Target, the protein component of bacterial ribonuclease P: MLPRSHRLNKKQDIEKVFRFGRSVYVGNLGLRLAPNKLPVSRFTVVVSLKVSKKAVERNRLKRRLREILRQEIMPAVKNGIDGLILTQKPLLELSFDELKQQTITLFKKARLI

Starting minibinder: SSEDKDKEVAEYARIFEKLIKEAEKEAKGNEESREELKFLKEFAEAIIYAFKELLEEEEEEEE

Folding the sequences together gives this model.
């Protein structure tokens, strides 16, 4: 789970990223990002009902992505960025390592790593 | 308290619906904008759905 200071969870902050951000995508992962005015980067994982109607499956995907963010992304990512991570249905079929590699590729494509 | 959160979710949904309509007008005749619109629609639906959960996570951590 991400530390509290690295969580993007306020309505206004999320709206700002959606409204003014830019998007990058790899496979079935998307990242919408915008600058913030903080010394850290903040993220939230957004899982749609289209991925799964079952809350257990959506929460499992959220946990896996948050762990990947903590392990691989947060130590290397540029600071000062707010980001929304969008997921799509085929991600449920990926192994943890496959999901990890797609996530790393996404952040490299976004030029945040 | 639960009814207040439901009202906030409904207001949030209207904001994103308006933003999507504006994006649809801009995407008309631009291929790159149409791909962006596709992601914006997915984000909006997912954010609206998850908004109540995000508010509840925040409250639990404050306690």
């Amino acid at each position: 789970m991400l530390p509290r200071s690295h969580r993007l969870n306020k309505k206004q902050d999320i709206e700002k990223v959606f409204r003014f951000g830019r998007s990058v995508y790899v496979g079935n992962l998307g990242l919408r990002l915008a600058p913030n005015k903080l010394p850290v980067s903040r993220f939230t994982v957004v899982v749609s009902l289209k991925v799964s109607k079952k809350a257990v499956e959506r929460n499992r995907l959220k946990r896996r992505l948050r762990e990947i963010l903590r392990q691989e992304i947060m130590p290397a990512v540029k600071n000062g960025i707010d980001g929304l991570i969008l997921t799509q249905k085929p991600l449920l079929e990926l192994s943890f390592d496959e999901l990890k590699q797609q996530t790393i590729t996404l952040f490299k494509k976004a030029r945040l790593i | 308290s639960s009814e207040d959160k439901d009202k906030e979710v409904a207001e949030y949904a209207r904001i994103f619906e308006k933003l999507i309509k504006e994006a649809e007008k801009e995407a008309k005749g631009n291929e790159e904008s149409r791909e962006e619109l596709k992601f914006l629609k997915e984000f909006a639906e997912a954010i609206i759905y998850a908004f109540k959960e995000l508010l509840e996570e925040e409250e639990e951590e404050e306690e």

The site combined a target helix bearing Lys11, Glu15, Phe18 and Arg19 with strands bearing Tyr25, Arg32, Val46, Leu84 and Leu86, bordered by further lysines and arginines. The binder laid two helices across it. All structures and binding effects described here were computed, and only experiments could confirm them.

The first design, E42G+E45I, replaced two glutamates in the binder's second helix that formed salt bridges with target Lys50. It was predicted to diminish binding, and no reliable pose emerged. Losing both charge partners of that lysine probably contributed, and glycine may also have loosened the helix.

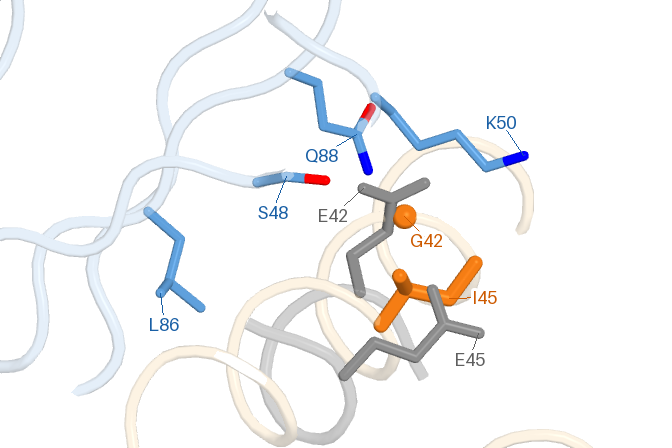
E42G+E45I near target Ser48 and Lys50, with old side chains gray, new ones orange and target residues blue. Only one of the repeated predictions is pictured each time, with dashes for its possible hydrogen bonds; some don't hold up in repeat predictions, and the text doesn't count them.

Y12T+L19F altered the first helix, where Tyr12 lay against target Lys11 and hydrogen-bonded to its backbone, and Leu19 touched target Phe18 and Arg19. The pair was expected to help and became the current lead. Thr12 hydrogen-bonded to target Glu15, Phe19 kept the leucine's partners, and binder Glu11 gained a salt bridge with target Lys11. An aromatic ring plausibly suits the neighboring phenylalanine and arginine, but neither mutation was tested alone.

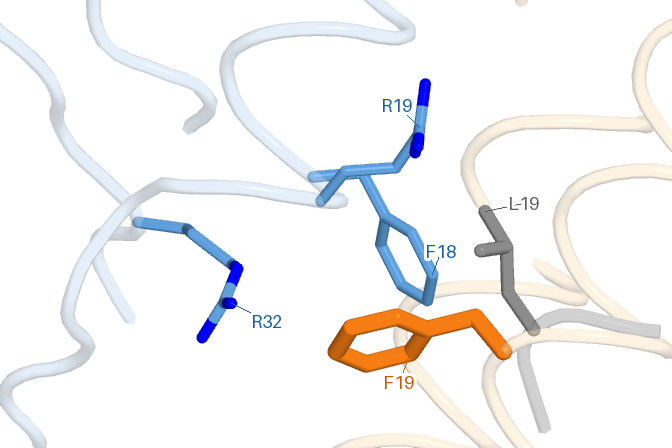
L19F beside target Phe18, Arg19 and Arg32.

In L40S+F43Y, the binder gave up Leu40, which touched target Arg32, and Phe43, which nestled among target Phe18, Gly30, Leu31, Arg32, Leu84 and Leu86. Predicted binding fell sharply, and the binder could not be placed with confidence. Serine offers little nonpolar surface, while tyrosine may have pushed a hydroxyl into a largely greasy pocket.

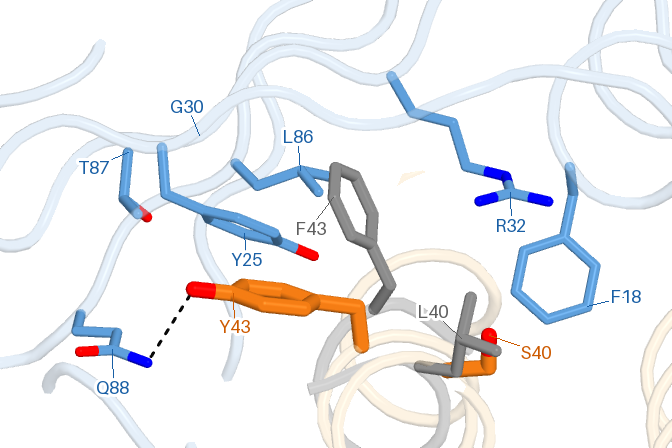
L40S+F43Y with target Phe18, Arg32 and Leu86.

A44G removed the methyl group that binder Ala44 rested on target Phe18. This was expected to hurt, and it left the pose uncertain. Even so small a contact may matter, and glycine also favors a helix less than alanine does.

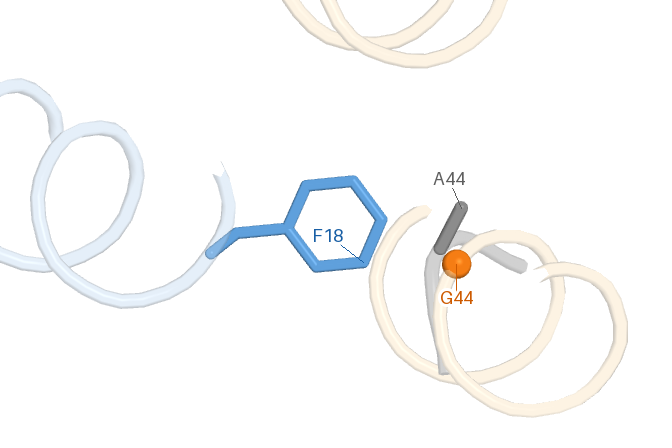
A44G next to target Phe18.

The next design was F39M+Y49P. Binder Phe39 had contacted target Tyr25 and Gln88, while Tyr49 had leaned on target Leu49 and hydrogen-bonded to Arg58. Predicted binding was essentially unchanged, so the current lead stayed. Met39 kept both partners, whereas Pro49 had no lasting target contact. Both aromatics may have been dispensable at this stage, or opposing effects may have canceled.

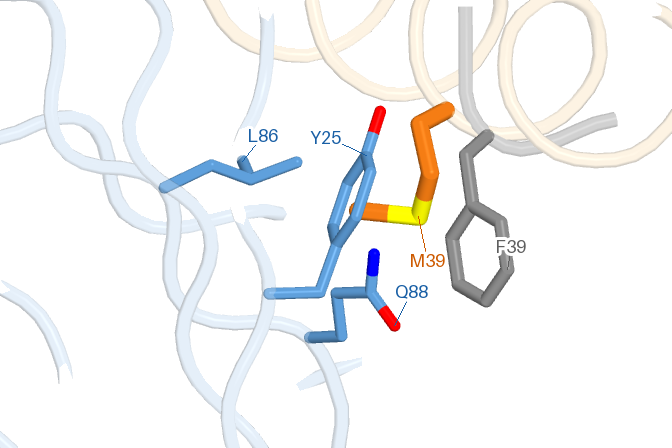
F39M among target Tyr25, Leu86 and Gln88.

E61K reversed a charge near the binder's C-terminus, where Glu61 only grazed target Met1 and Arg7. It made little difference to predicted binding and was not kept. Lys61 touched Met1 but sat close to the like-charged target Arg66, so a small gain may have been offset by repulsion.

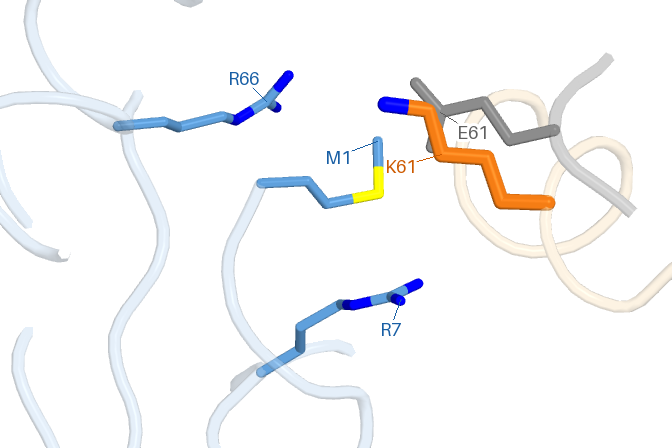
E61K with target Met1, Arg7 and Arg66.

F16D+I47V changed binder Phe16, which lay against target Glu15 and Phe18, and Ile47, which met target Val46. The combination was expected to hurt badly and gave no dependable pose. Aspartate probably put negative charge near Glu15 while stripping cover from Phe18, and the shorter valine may have left a gap.

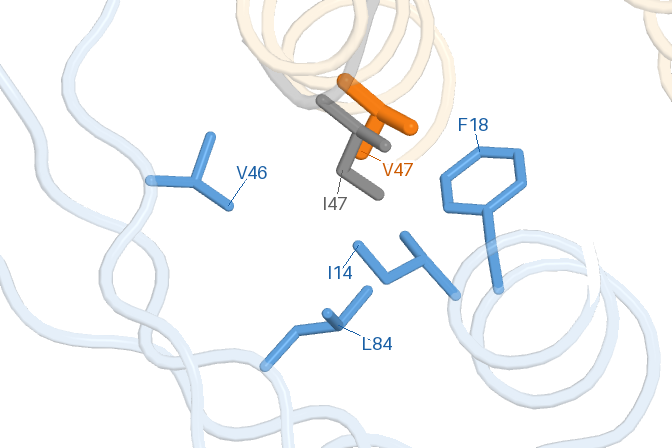
I47V facing target Ile14, Phe18, Val46 and Leu84.

F16I+L40Y revisited binder Phe16, along with Leu40 and its contact with target Arg32. The prediction was for diminished binding, with the docking arrangement unresolved. Isoleucine lacks the flat face of phenylalanine, and tyrosine may have been too bulky at position 40. Either could have been responsible.

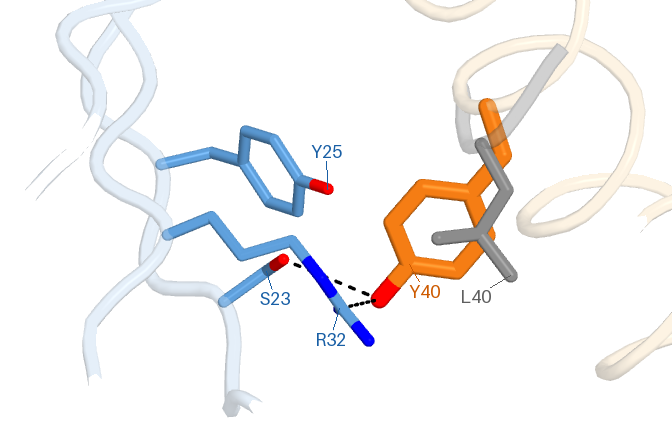
L40Y near target Ser23, Tyr25 and Arg32.

F43H+E53Y replaced the binder's pocket-filling Phe43 and its Glu53, which formed a salt bridge with target Lys62. These mutations were also expected to hurt, and no trustworthy complex resulted. A polar histidine likely suited the leucine-lined pocket poorly, though the removal of a charge pair clouded the interpretation.

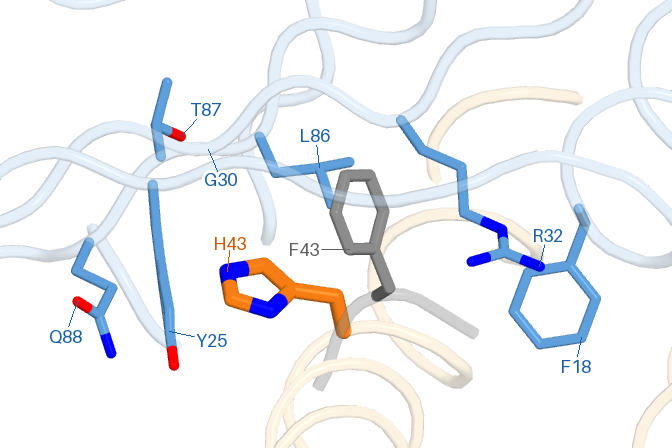
F43H with target Phe18, Arg32 and Leu86.

E8K+E35R made two acidic binder positions basic. Glu8 had touched target Lys11, and Glu35 had no persistent partner. This design was predicted to boost binding and took over as the current lead. Lys8 still touched Lys11, Arg35 still lacked a steady contact, and binder Ile20 regained contact with target Phe18. The contacts did little to explain the gain, particularly against such a basic target. Altered charge balance within the glutamate-rich binder was one possibility.

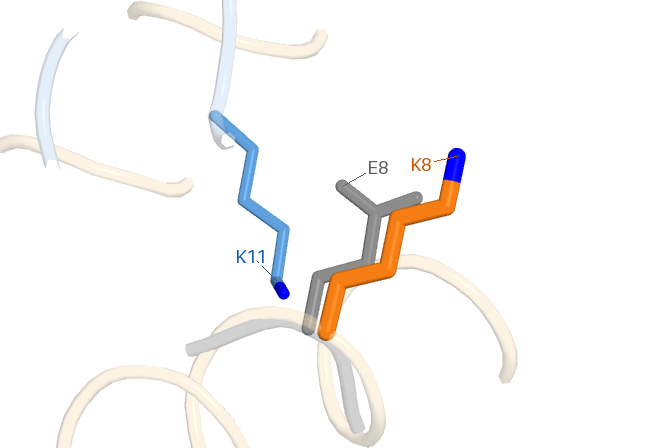
E8K beside target Lys11.

A46F put a large ring in place of binder Ala46, which sat against target Ser48. A steep drop in binding was predicted, and the model settled on no convincing pose. The helix probably passed too close to the target here to accommodate phenylalanine.

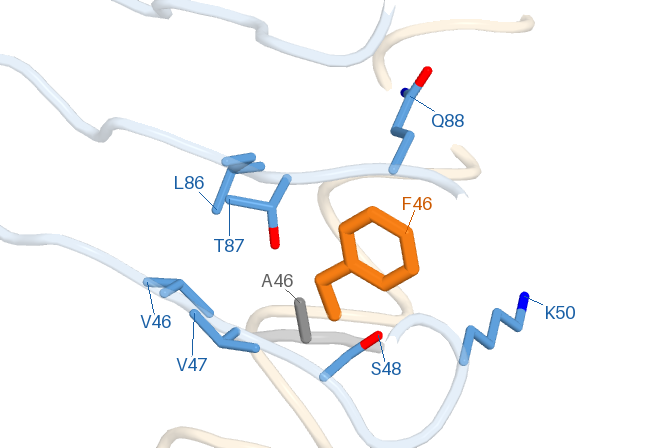
A46F near target Val46, Ser48, Lys50 and Leu86.

F43M changed only binder Phe43, then in contact with target Leu31, Arg32, Leu84 and Leu86. It was predicted to boost binding greatly and became the current lead. Met43 reached target Phe18 while keeping Arg32, Leu84 and Leu86. Nearby, binder Phe39 gained contact with Arg32 and binder Arg35 hydrogen-bonded to the backbone of target Gly27, although the Glu53 bridge to target Lys62 disappeared. Methionine is nonpolar but flexible, so it probably fitted the pocket better than a rigid ring and let its neighbors settle.

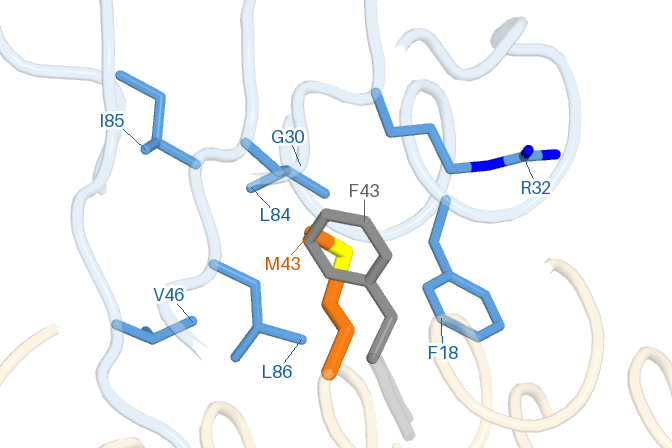
F43M among target Phe18, Arg32, Val46, Leu84 and Leu86.

I20Q+K38R involved binder Ile20, which touched target Phe18, and Lys38, which just brushed target Gln88. The pair was expected to hurt. Gln20 still met Phe18, Arg38 found no stable partner, and binder Lys8 and Glu11 lost hold of target Lys11. A polar amide was probably a poorer neighbor for the aromatic ring than isoleucine had been.

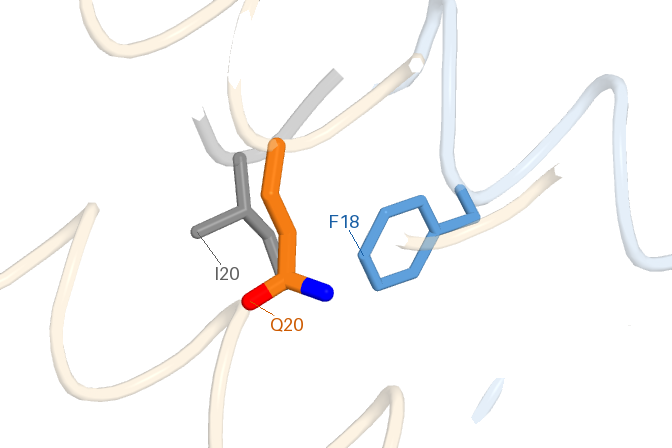
I20Q against target Phe18.

F16L+A23L placed leucines at binder Phe16, still against target Glu15 and Phe18, and Ala23, which made no regular contact. Binding was predicted to diminish. Leu16 held Phe18 but lost Glu15, and Leu23 added no steady contact. Binder Ile15 also parted from target Arg19, and binder Arg35 from target Gly27, suggesting a shift in how the helices sat.

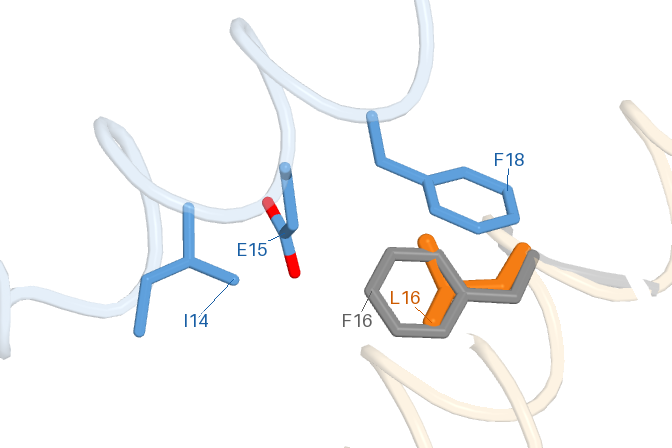
F16L, from F16L+A23L, with target Ile14, Glu15 and Phe18.

F16L was then tried alone, isolating the ring that spanned target Glu15 and Phe18. It too was expected to hurt. The same contacts with target Glu15, Arg19 and Gly27 vanished, even as binder Glu53 recovered its bridge to target Lys62. Being hydrophobic was apparently not enough at position 16, where the breadth of phenylalanine seemed to count.

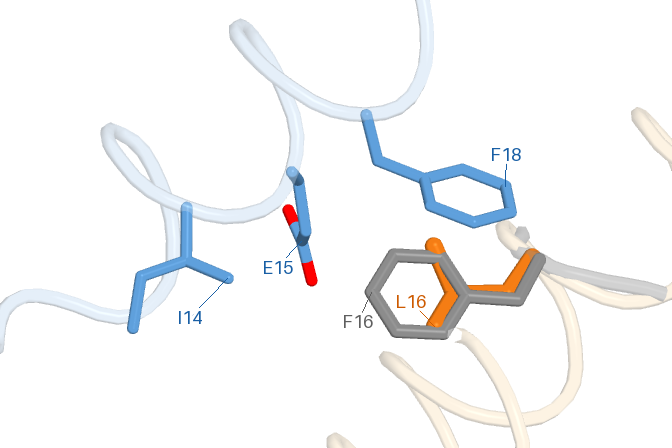
The single mutation F16L beside target Ile14, Glu15 and Phe18.

A23L+L54Q paired the noncontacting binder Ala23 with Leu54, which rested on target Thr44. Weaker binding was predicted. Leu23 merely skimmed target Phe18, Arg19 and Arg32, while Gln54 left Thr44 and scarcely reached target Asn9. Binder Lys8 and Glu11 also let go of target Lys11. The design may have traded a settled nonpolar contact for several glancing ones.

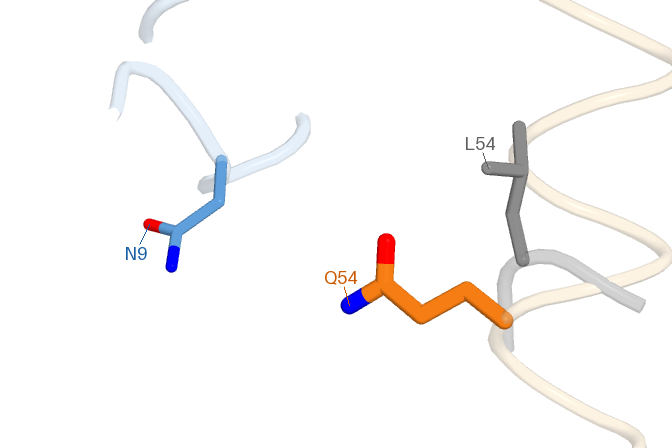
L54Q near target Asn9, with the old binder overlaid on the new pose.

F16L+Y49Q replaced binder Phe16, on target Glu15 and Phe18, and Tyr49, which touched target Leu49 and hydrogen-bonded to Arg58. Together they were expected to hurt. Gln49 kept Leu49 but lost the hydrogen bond, and binder Glu53 paired with Arg58 instead. The losses seen with F16L recurred, so that mutation could have accounted for the result.

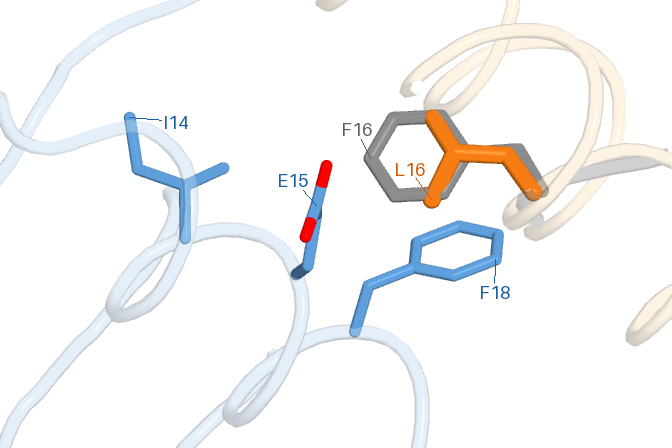
F16L, from F16L+Y49Q, with target Ile14, Glu15 and Phe18.

F16L+A44K changed two binder residues that shared target Phe18, namely Phe16 and Ala44. Predicted binding again declined. Both new side chains touched Phe18, the lysine presumably through its nonpolar stem. The familiar F16L losses returned, so lysine evidently offered no full rescue, but its own effect remained unclear.

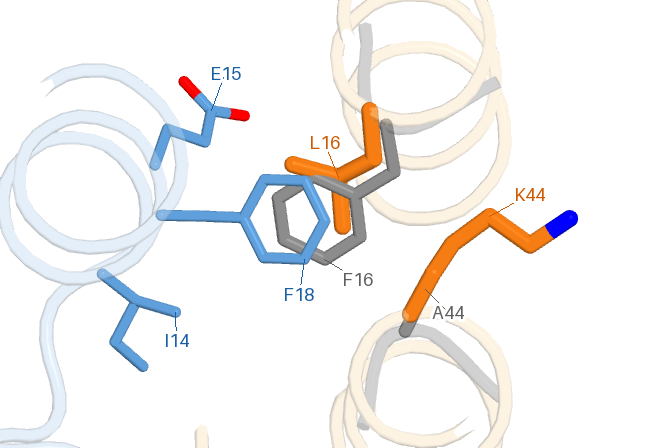
F16L+A44K around target Ile14, Glu15 and Phe18.

K8E+Y49Q restored glutamate at binder Lys8, which touched target Lys11, and replaced Tyr49, the partner of target Leu49 and Arg58. This design was predicted to diminish binding. Glu8 and Gln49 kept Lys11 and Leu49 respectively, but the hydrogen bond to Arg58 was gone, as was binder Glu11's salt bridge with Lys11. The result fitted a preference for lysine at position 8, although the lost tyrosine could equally have explained it.

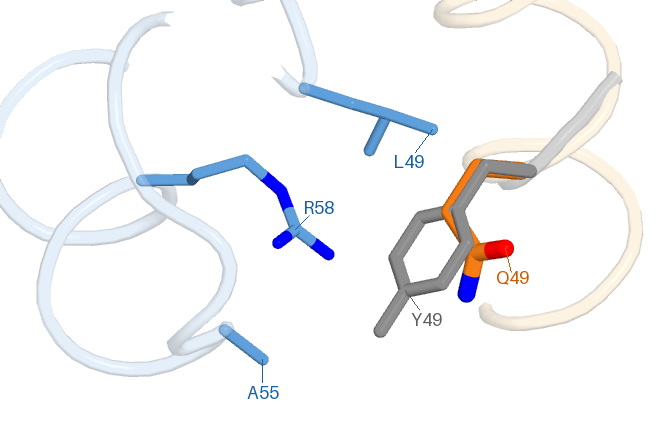
Y49Q with target Leu49, Ala55 and Arg58.

The best design overall carried E8K+Y12T+L19F+E35R+F43M. It was predicted to bind far better than the starting minibinder, with a confidently modelled interface.

Its sequence: SSEDKDKKVAETARIFEKFIKEAEKEAKGNEESRRELKFLKEMAEAIIYAFKELLEEEEEEEE

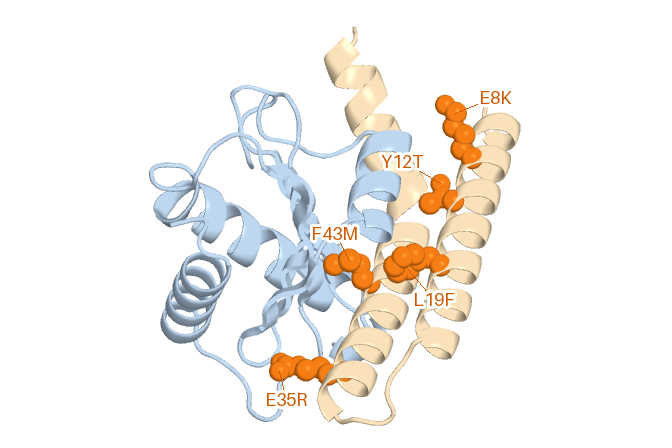
The whole final complex, with the target pale blue, the binder pale orange and the side chains that differ from the start as orange spheres.

The predictions favored a binder that surrounded target Phe18 with nonpolar side chains and filled the neighboring Leu84 and Leu86 pocket without crowding it. The clearest preferences came from single mutations: flexible methionine over phenylalanine at binder position 43, phenylalanine over leucine at 16, and alanine over glycine at 44 and over a bulky ring at 46. Paired mutations gave less certain support to Phe19, Ile20, Leu40, Ile47 and Leu54 as the rest of the nonpolar face.

Around that core, the favored binder offered Thr12 to target Glu15, Arg35 to the backbone of target Gly27, and glutamates at 11, 36, 42 and 45 to target Lys11, Arg32 and Lys50. Net charge alone was a poor guide, since Lys8 and Arg35 together improved predicted binding and reversing the charge at 61 changed little. The models argued against glycine in the contacting helix, bulk at position 46, losing the ring at 16 and, more tentatively, polar groups in the nonpolar core or removal of both glutamates beside target Lys50.